The starting design is an 86-residue helical minibinder modelled against a transcription elongation factor GreA/GreB domain protein. Its third helix lies across a largely hydrophobic surface of the target, with the second and fourth helices reaching the loops on either side. All structures and outcomes here come from computation, and none has been measured in an experiment.

Target sequence: METKSLSLSKSDFKLLKEHLEKSNMSAYNKEKLQAELKAATIYTEEELPSDVVCLKSEARIANVKTGKEFTFKLVMPEEANIKAQKVSVFAPIGIALFGYRTGDSINWEMPDGIQEFKILEVNRL

Starting binder sequence: NSAGDPGFEFSVSDETHREVLRVLRRILRMLRRGATPRQVKRFAERQARKYRRRLGDEFEDLLEFYSLILSPNPKAFEENLRIIEQ

The predicted pose of the binder on its target:
Amino acid sequence: METKSLSLSKSDFKLLKEHLEKSNMSAYNKEKLQAELKAATIYTEEELPSDVVCLKSEARIANVKTGKEFTFKLVMPEEANIKAQKVSVFAPIGIALFGYRTGDSINWEMPDGIQEFKILEVNRL
Amino acid sequence: NSAGDPGFEFSVSDETHREVLRVLRRILRMLRRGATPRQVKRFAERQARKYRRRLGDEFEDLLEFYSLILSPNPKAFEENLRIIEQ
């Protein structure tokens, strides 16, 4: 229910907004992201907190229900290689995490239903 | 830990990769036909159980990891599946 305030650099905000308008994401995820962008706090690159998931960061997350952990780097689509654990910022999980911080949990609709992930660690690269 | 093995994070066999992709293609067809999230979940769980004997936990782990970049929207699902297939 309560919309968390995303933390985004100016450039990351622009990237997400442009992508949202062109994307084929689910209605649930699109509406959630639209609300989050509307409430976002915009930072300069220098002021963006170091624990924010952003482009060129590495995130470790856990599926809350299963306990399974995943670690990957957030990259632009042309650098994406899931076998090398490089995930596009525009992939579903990338969009879901973008602008959230260590300790945050997010809900995201996946093919098998809404899943909850917790952000365990973020490292700015 | 993947620090010393670029591109070997999962160390999965070609067989496991191939079978996970086959299952994902079946899920895509289910989504195109209007399958509910519950139907997709049940199918995925059955596939994980089916493959555990032959391929171990590796199958389910890879299926879950690839699913992170897949959307319930069939068009978006297919777009991202093509990325995985490259």
């Amino acid at each position: 229910m309560e919309t968390k305030s995303l933390s985004l650099s100016k450039s990351d905000f622009k990237l997400l907004k442009e992508h949202l308008e062109k994307s084929n994401m689910s209605a649930y995820n699109k509406e959630k992201l639209q609300a989050e962008l509307k409430a976002a706090t915009i930072y300069t690159e220098e002021e963006l907190p170091s624990d924010v998931v952003c482009l060129k960061s590495e995130a470790r997350i856990a599926n809350v229900k299963t306990g399974k952990e995943f670690t990957f780097k957030l990259v632009m689509p042309e650098e994406a290689n899931i076998k090398a654990q490089k995930v596009s910022v525009f992939a579903p999980i990338g969009i879901a995490l973008f602008g959230y911080r260590t300790g945050d949990s997010i809900n995201w609709e996946m093919p098998d239903g809404i899943q909850e992930f917790k952000i365990l660690e973020v490292n700015r690269l | 830990n993947s620090a010393g093995d670029p591109g070997f994070e999962f160390s999965v066999s070609d067989e496991t990769h191939r079978e996970v992709l086959r299952v994902l293609r079946r899920i895509l067809r289910m989504l195109r036909r209007g399958a509910t999230p519950r139907q997709v979940k049940r199918f995925a769980e059955r596939q994980a159980r089916k493959y555990r004997r032959r391929l171990g936990d590796e199958f389910e782990d890879l299926l879950e990891f690839y699913s992170l970049i897949l959307s319930p929207n069939p068009k978006a699902f297919e777009e991202n599946l093509r990325i995985i297939e490259q």

On helix 3, binder Phe65, Leu68 and Ile69 cover a patch that includes target Phe70, Ile82, Val87, Ile93 and Phe117, while binder Asp61 and Glu64 form salt bridges with target Lys68. Binder Pro37, Val40, Lys41, Pro72 and Phe77 gather around the target loop carrying Pro111 and Asp112. Below, residues belong to the binder unless assigned to the target.

Trial 1 swaps Ile84 to Phe in helix 4 and is predicted to weaken binding. Both side chains touch target Ile82, and Phe65 adds a contact with target Phe72. No lost contact explains the result, although a flat ring may fit here less well than a branched aliphatic group.

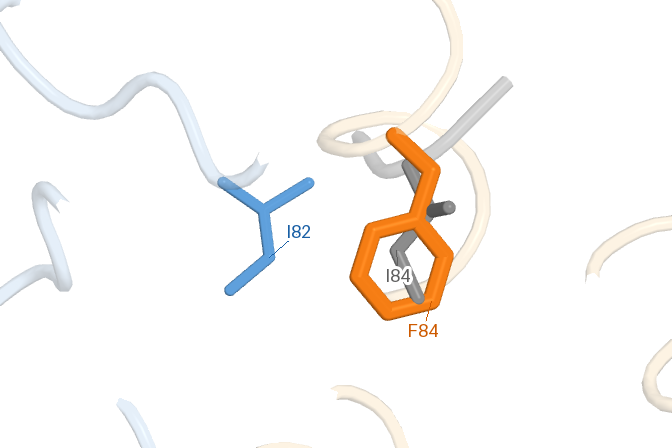
Ile84 to Phe beside target Ile82, with the old side chain in gray, the new one in orange and target residues in blue. Each close-up shows one of several predicted models, with close polar atoms joined by dashes; the text counts only contacts that most of the models share.

Trial 2, Ile84 to Trp, is also disfavored by the calculation. The indole still meets target Ile82, but Leu68 loses its backbone hydrogen bond with target Ile93 and Ile69 leaves target Ala91. Despite a new salt bridge from Asp14 to target Lys83, the added bulk appears to unsettle helix 3.

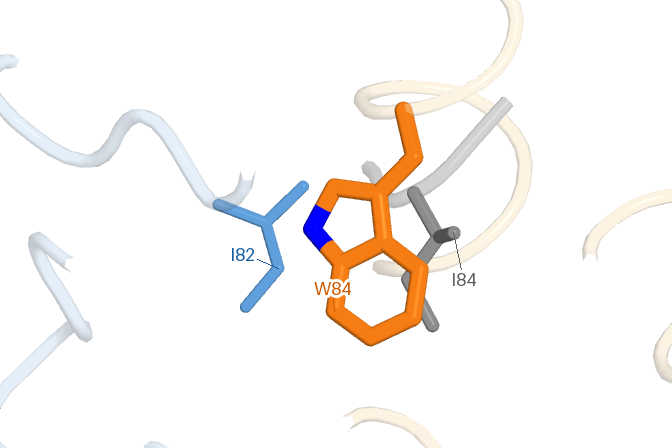
Ile84 to Trp beside target Ile82.

Trial 3 combines Pro37 to Phe in helix 2 with Pro72 to Phe in the loop after helix 3, and is predicted to be severely damaging. The prolines originally contact the target loop spanning Glu109 to Asp112, whereas the variant cannot be placed reliably on the target. The rings may crowd that loop, but their effects cannot be separated.

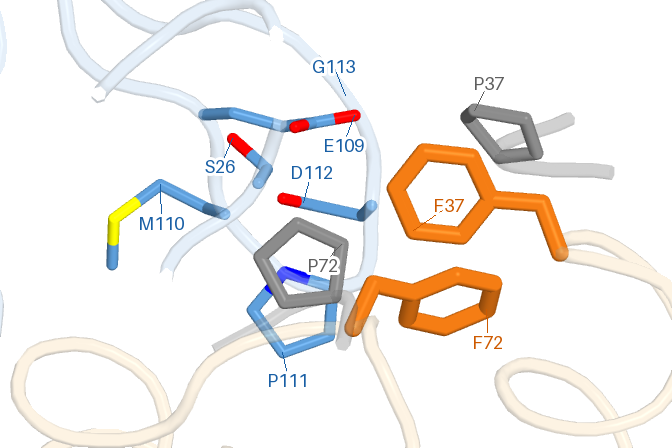
Pro37 to Phe and Pro72 to Phe, with target Ser26 and Glu109 through Gly113.

In trial 4, Tyr66 to Leu in helix 3 is predicted to weaken binding. Leucine keeps the tyrosine's contact with target Ile82 and nothing else changes at the interface, so the contacts leave the cost unexplained.

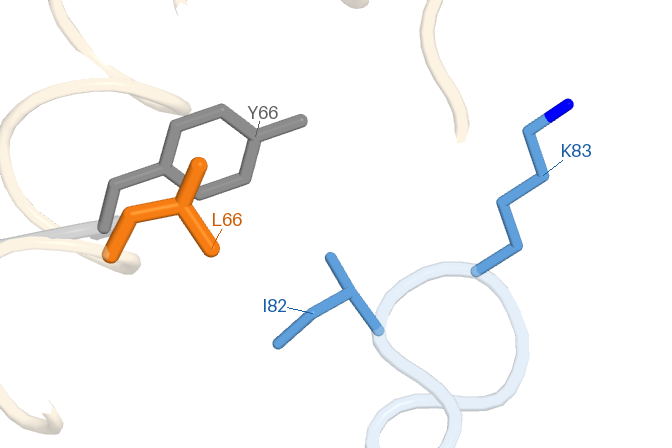
Tyr66 to Leu near target Ile82 and Lys83.

Trial 5 swaps Pro72 to Leu, which is predicted to be tolerated. Leucine still lies against target Glu109, Met110 and Pro111 but leaves target Ser26, while Ala76 and Glu79 lose their contacts with target Asn24. Those lost contacts seem to contribute little. Without a gain, the starting design remains the running best.

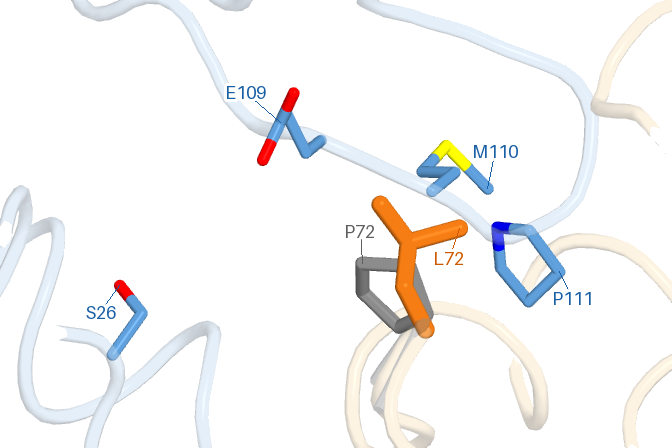
Pro72 to Leu with target Ser26, Glu109, Met110 and Pro111.

Trial 6 pairs Pro37 to Tyr with Ser71 to Leu and is strongly disfavored by the calculation. In the running best, Pro37 meets target Asp112, and the loop residue Ser71 only grazes its surroundings, including target Pro92 and Pro111. The variant has no dependable binding geometry, perhaps because one or both larger side chains lack room.

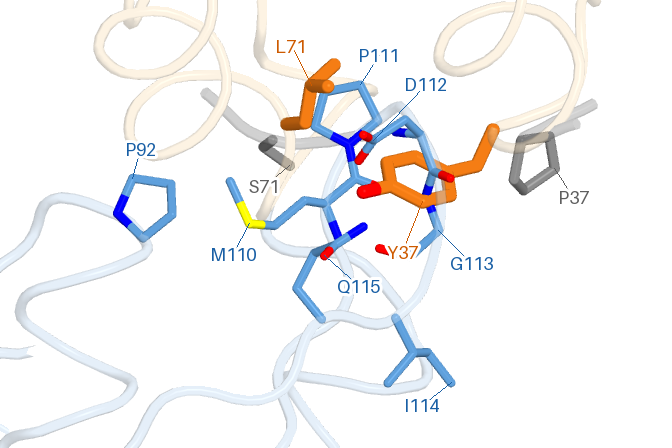
Pro37 to Tyr and Ser71 to Leu, laid onto the earlier design's pose, with target Pro92 and Met110 through Gln115.

In trial 7, Phe77 to Trp in helix 4 is predicted to weaken binding greatly. Phenylalanine rests against target Pro111, a common pairing of aromatic and proline rings, whereas tryptophan finds no lasting partner. Pro72 also loses target Pro111, Lys41 loses target Asp112, and the backbone bond from Leu68 to target Ile93 disappears. The larger ring probably disturbs the fit around this target loop, and contacts gained elsewhere do not compensate.

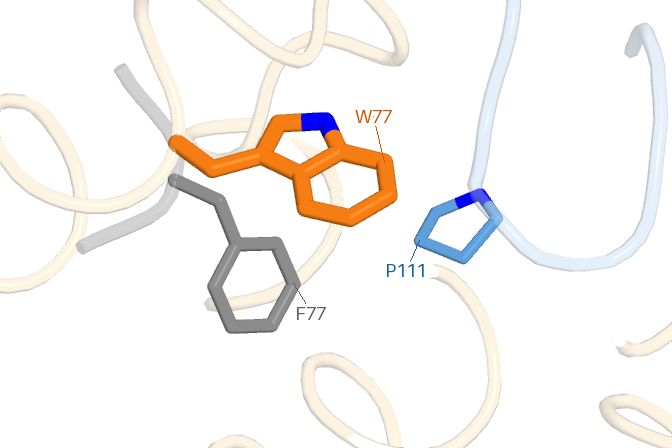
Phe77 to Trp beside target Pro111.

Trial 8 makes two loop swaps, Leu70 to Ala and Pro72 to Lys, and is predicted to be highly damaging. Lys72 forms a salt bridge with target Glu109 but gives up target Ser26, Met110 and Pro111. Ala70 now touches target Pro111, while Phe77 loses it. Neither swap is isolated, but the new charge pair seems a poor exchange for the original nonpolar contacts.

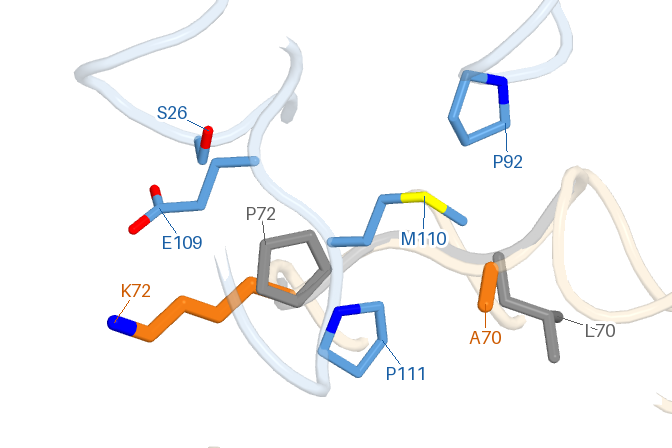
Leu70 to Ala and Pro72 to Lys, with target Ser26, Pro92 and Glu109 through Pro111.

Trial 9 swaps Ile69 to Leu in helix 3 and is predicted to strengthen binding. Leucine keeps target Ile82 and Val87 and releases target Ala91. Asn80 gains a contact with target Pro92 and Glu64 settles against target Lys68, while contacts with target Asn24, Ser26 and Gln85 are trimmed. Leucine branches farther from the backbone, which may suit both the helix and this hydrophobic patch. This variant becomes the running best.

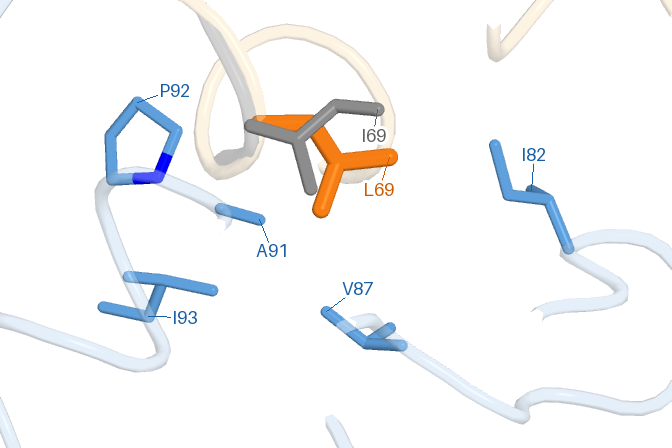
Ile69 to Leu among target Ile82, Val87, Ala91, Pro92 and Ile93.

Trial 10, Pro6 to Ala with Pro37 to Ala, is predicted to be neutral and is not carried forward. Position 6, in the N-terminal loop, has no persistent target contact in either form. Ala37 touches target Asp112 as proline does, consistent with the lack of change.

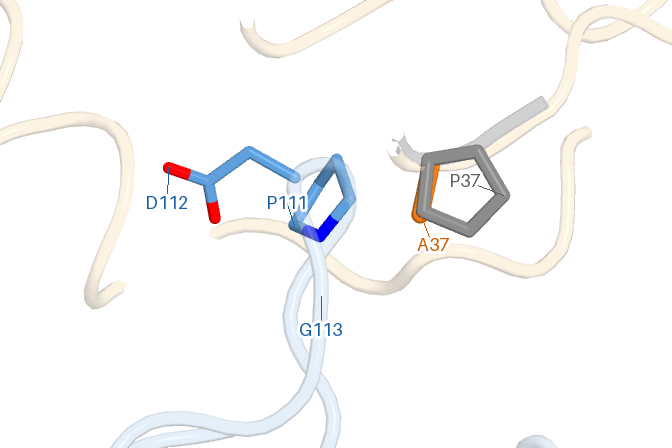
Pro37 to Ala beside target Pro111, Asp112 and Gly113.

In trial 11, Phe10 to Lys in the N-terminal loop is predicted to be tolerated. The ring touches target Gln85 in the running best, and lysine holds no contact in its place, suggesting that this interaction matters little. The running best is unchanged.

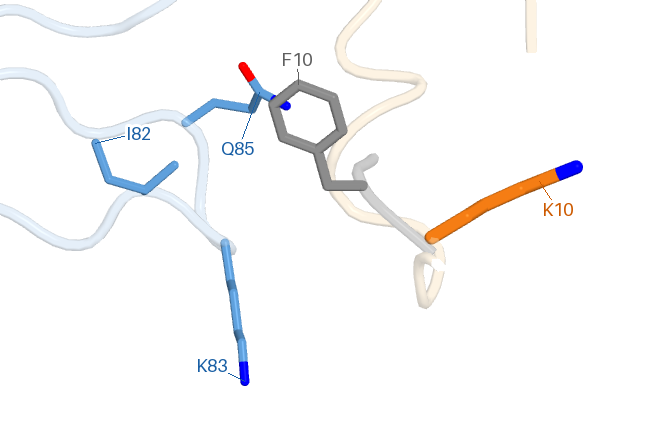
Phe10 to Lys near target Ile82, Lys83 and Gln85.

Trial 12 swaps Gly7 to Asn and leaves predicted binding about the same. Neither residue engages the target consistently from this loop position, and the swap is not kept.

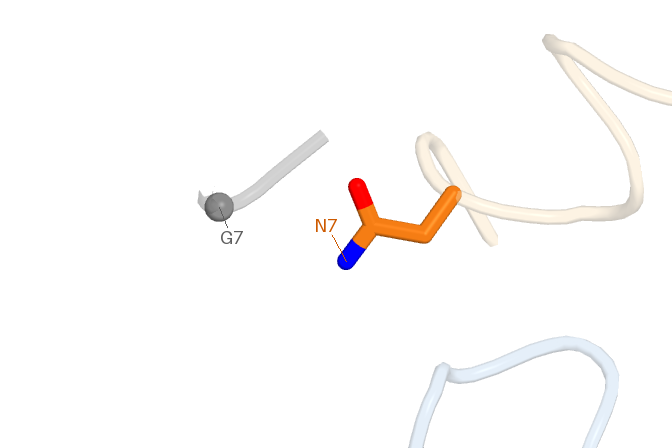
Gly7 to Asn, with the old binder laid onto the new pose and no target residue close enough to draw.

Trial 13, Pro37 to Gly, is favored by the calculation. Proline sits against target Asp112, whereas glycine only brushes target Pro111, Asp112 and Gly113. Glu64 also loses its salt bridge with target Lys68, so added contacts do not explain the gain. Removing the side chain may let helix 2 sit more comfortably beside the target loop. Gly37 joins Leu69 in the running best.

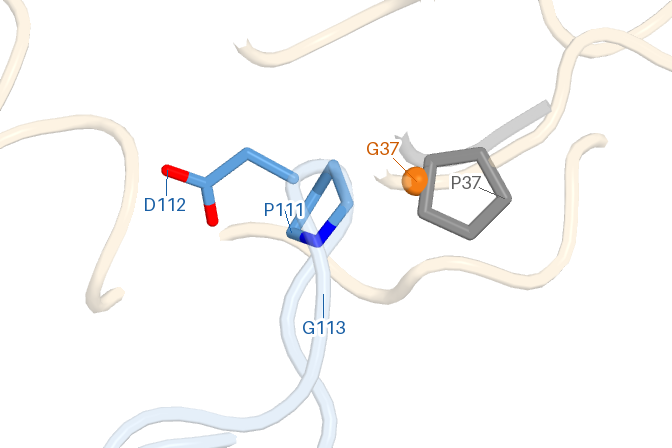
Pro37 to Gly beside target Pro111, Asp112 and Gly113.

Trial 14 combines Phe10 to Arg with Leu68 to Ala and is predicted to weaken binding sharply. On helix 3, Ala68 retains the backbone hydrogen bond with target Ile93 but loses leucine's hydrophobic contacts with target Phe70, Ile93 and Phe117. Pro72 and Ile84 also part from target Pro111 and Ile82, respectively. Position 10 loses only a glancing contact and tolerates lysine, so the shortened side chain at 68 is the likelier cause, although it is not tested alone.

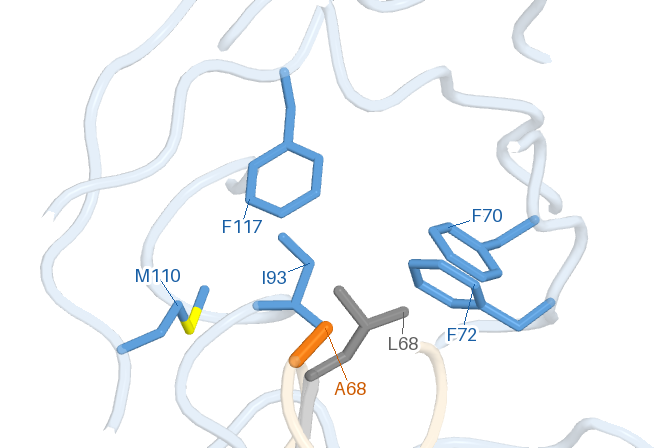
Leu68 to Ala among target Phe70, Phe72, Ile93, Met110 and Phe117.

In trial 15, Gly37 to Ala is disfavored by the calculation. The methyl group restores the contact with target Asp112 that proline makes. This agrees with the similar showing of alanine and proline in trial 10, and suggests that even a small side chain is in the way here.

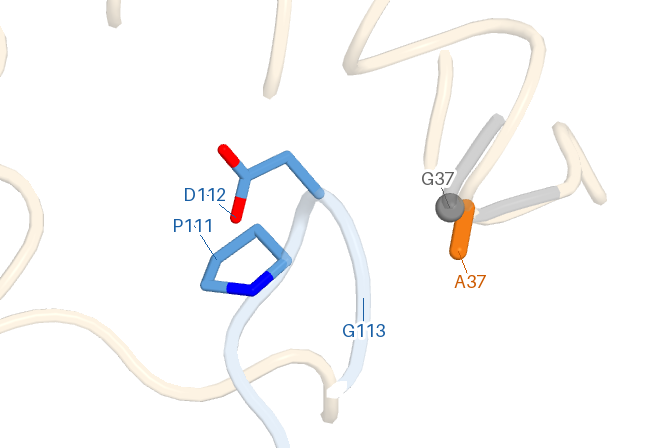
Gly37 to Ala beside target Pro111, Asp112 and Gly113.

Trial 16 pairs Lys41 to Ala in helix 2 with Leu68 to Ser, and is predicted to be severely damaging. Ala41 still touches target Asp112 and removes a positive charge near target Lys65. Ser68 keeps its contact and backbone bond with target Ile93 but no longer reaches target Phe70 or Phe117, and Ile84 again loses target Ile82. The parallel with trial 14 points to the missing leucine, though a cost from Ala41 cannot be excluded.

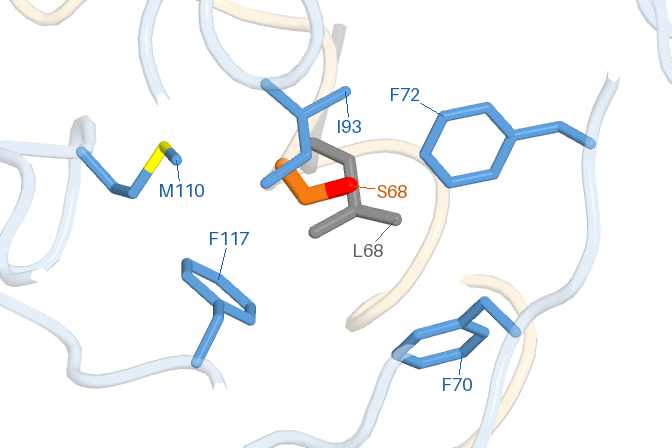
Leu68 to Ser among target Phe70, Phe72, Ile93, Met110 and Phe117.

Trial 17, Phe10 to Ala with Ser67 to Met, is predicted to be advantageous. On helix 3, serine scarcely reaches target Met110 and Pro111, whereas the long, flexible methionine lies against target Pro111 and Asp112. Ala10 only skims target Lys83, but its loop gains contacts: Ala3 meets target Phe70, and Gly4 and Asp5 form backbone hydrogen bonds with target Glu69 and Gln85, respectively. Either swap could contribute, and both enter the running best.

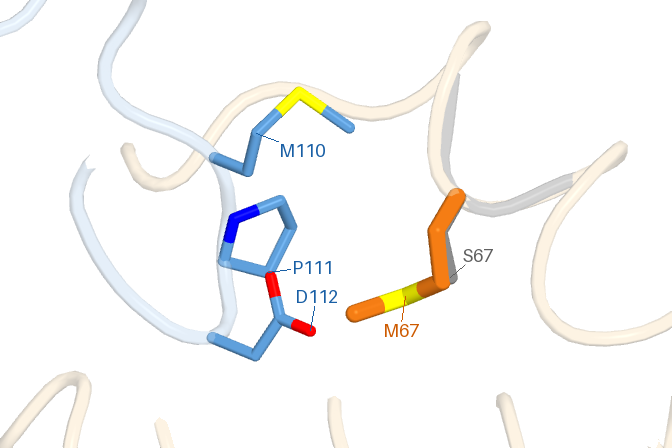
Ser67 to Met beside target Met110, Pro111 and Asp112.

In trial 18, Leu31 to Val in helix 1 is predicted to be tolerated. The shorter valine loses a marginal contact with target Pro111, while Leu68 picks up target Met110 and Leu70 picks up target Pro111. These adjustments appear to matter little overall, and Leu31 stays.

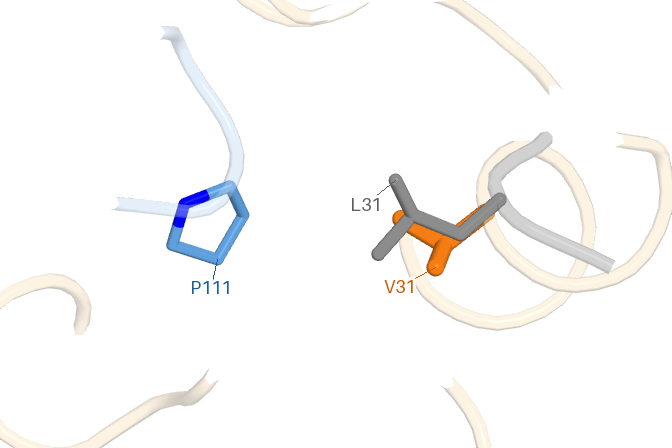
Leu31 to Val near target Pro111.

Trial 19 swaps Ala3 to Asn and is predicted to be neutral. The contact with target Phe70 disappears, as do the backbone hydrogen bonds from Gly4 and Asp5 to the target, while Phe65 gains target Ile82 and Leu70 gains target Pro111. The N-terminal contacts therefore seem dispensable or readily offset. The swap is not kept.

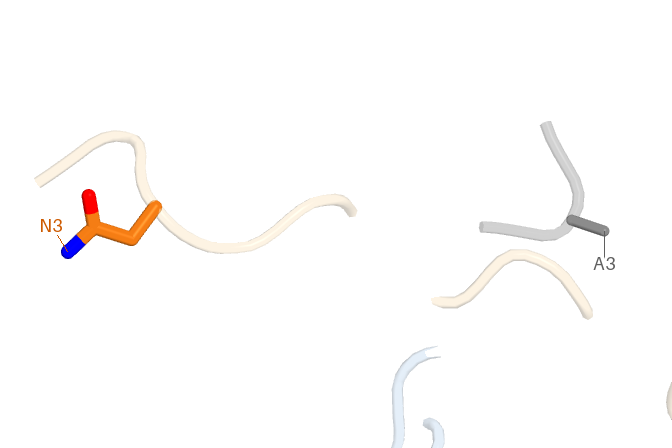
Ala3 to Asn, with the old binder laid onto the new pose and no target residue close enough to draw.

The best design overall is that of trial 17, carrying Phe10 to Ala, Pro37 to Gly, Ser67 to Met and Ile69 to Leu. The calculation favors it over the start by a large margin and models its interface with confidence.

Final binder sequence: NSAGDPGFEASVSDETHREVLRVLRRILRMLRRGATGRQVKRFAERQARKYRRRLGDEFEDLLEFYMLLLSPNPKAFEENLRIIEQ

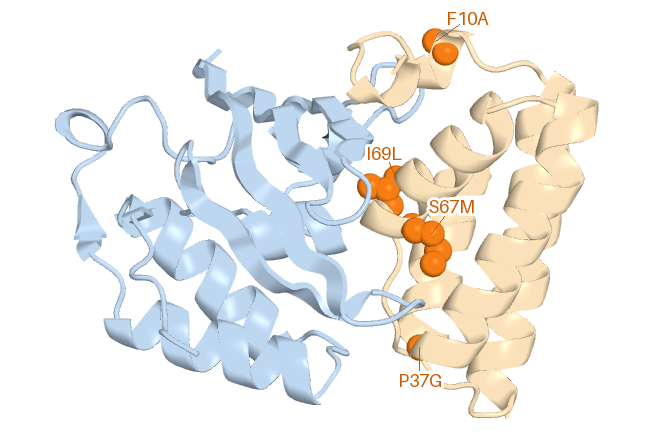
The whole final complex, with the target in pale blue, the binder in pale orange and side chains that differ from the start as orange spheres.

For this target, the predictions favor a hydrophobic face on helix 3, with Leu68 reaching target Phe70, Ile93 and Phe117, and leucine in preference to isoleucine at 69 against target Ile82 and Val87. Beside target Ile82, they prefer Tyr66 to leucine and Ile84 to a large aromatic residue. Around target Pro111 and Asp112, they favor glycine at 37, phenylalanine at 77 and a moderate nonpolar residue such as proline or leucine at 72, with Met67 supported in combination with Ala10. Acidic residues at 60, 61 and 64 complement target Lys68 in the model, although none is varied, and the N-terminal loop accepts several substitutions. The calculation disfavors tryptophan at 77 and the paired swaps that shrink Leu68, put an aromatic ring at 37 or introduce lysine at 72, and a new salt bridge does not appear to make up for disrupted hydrophobic packing.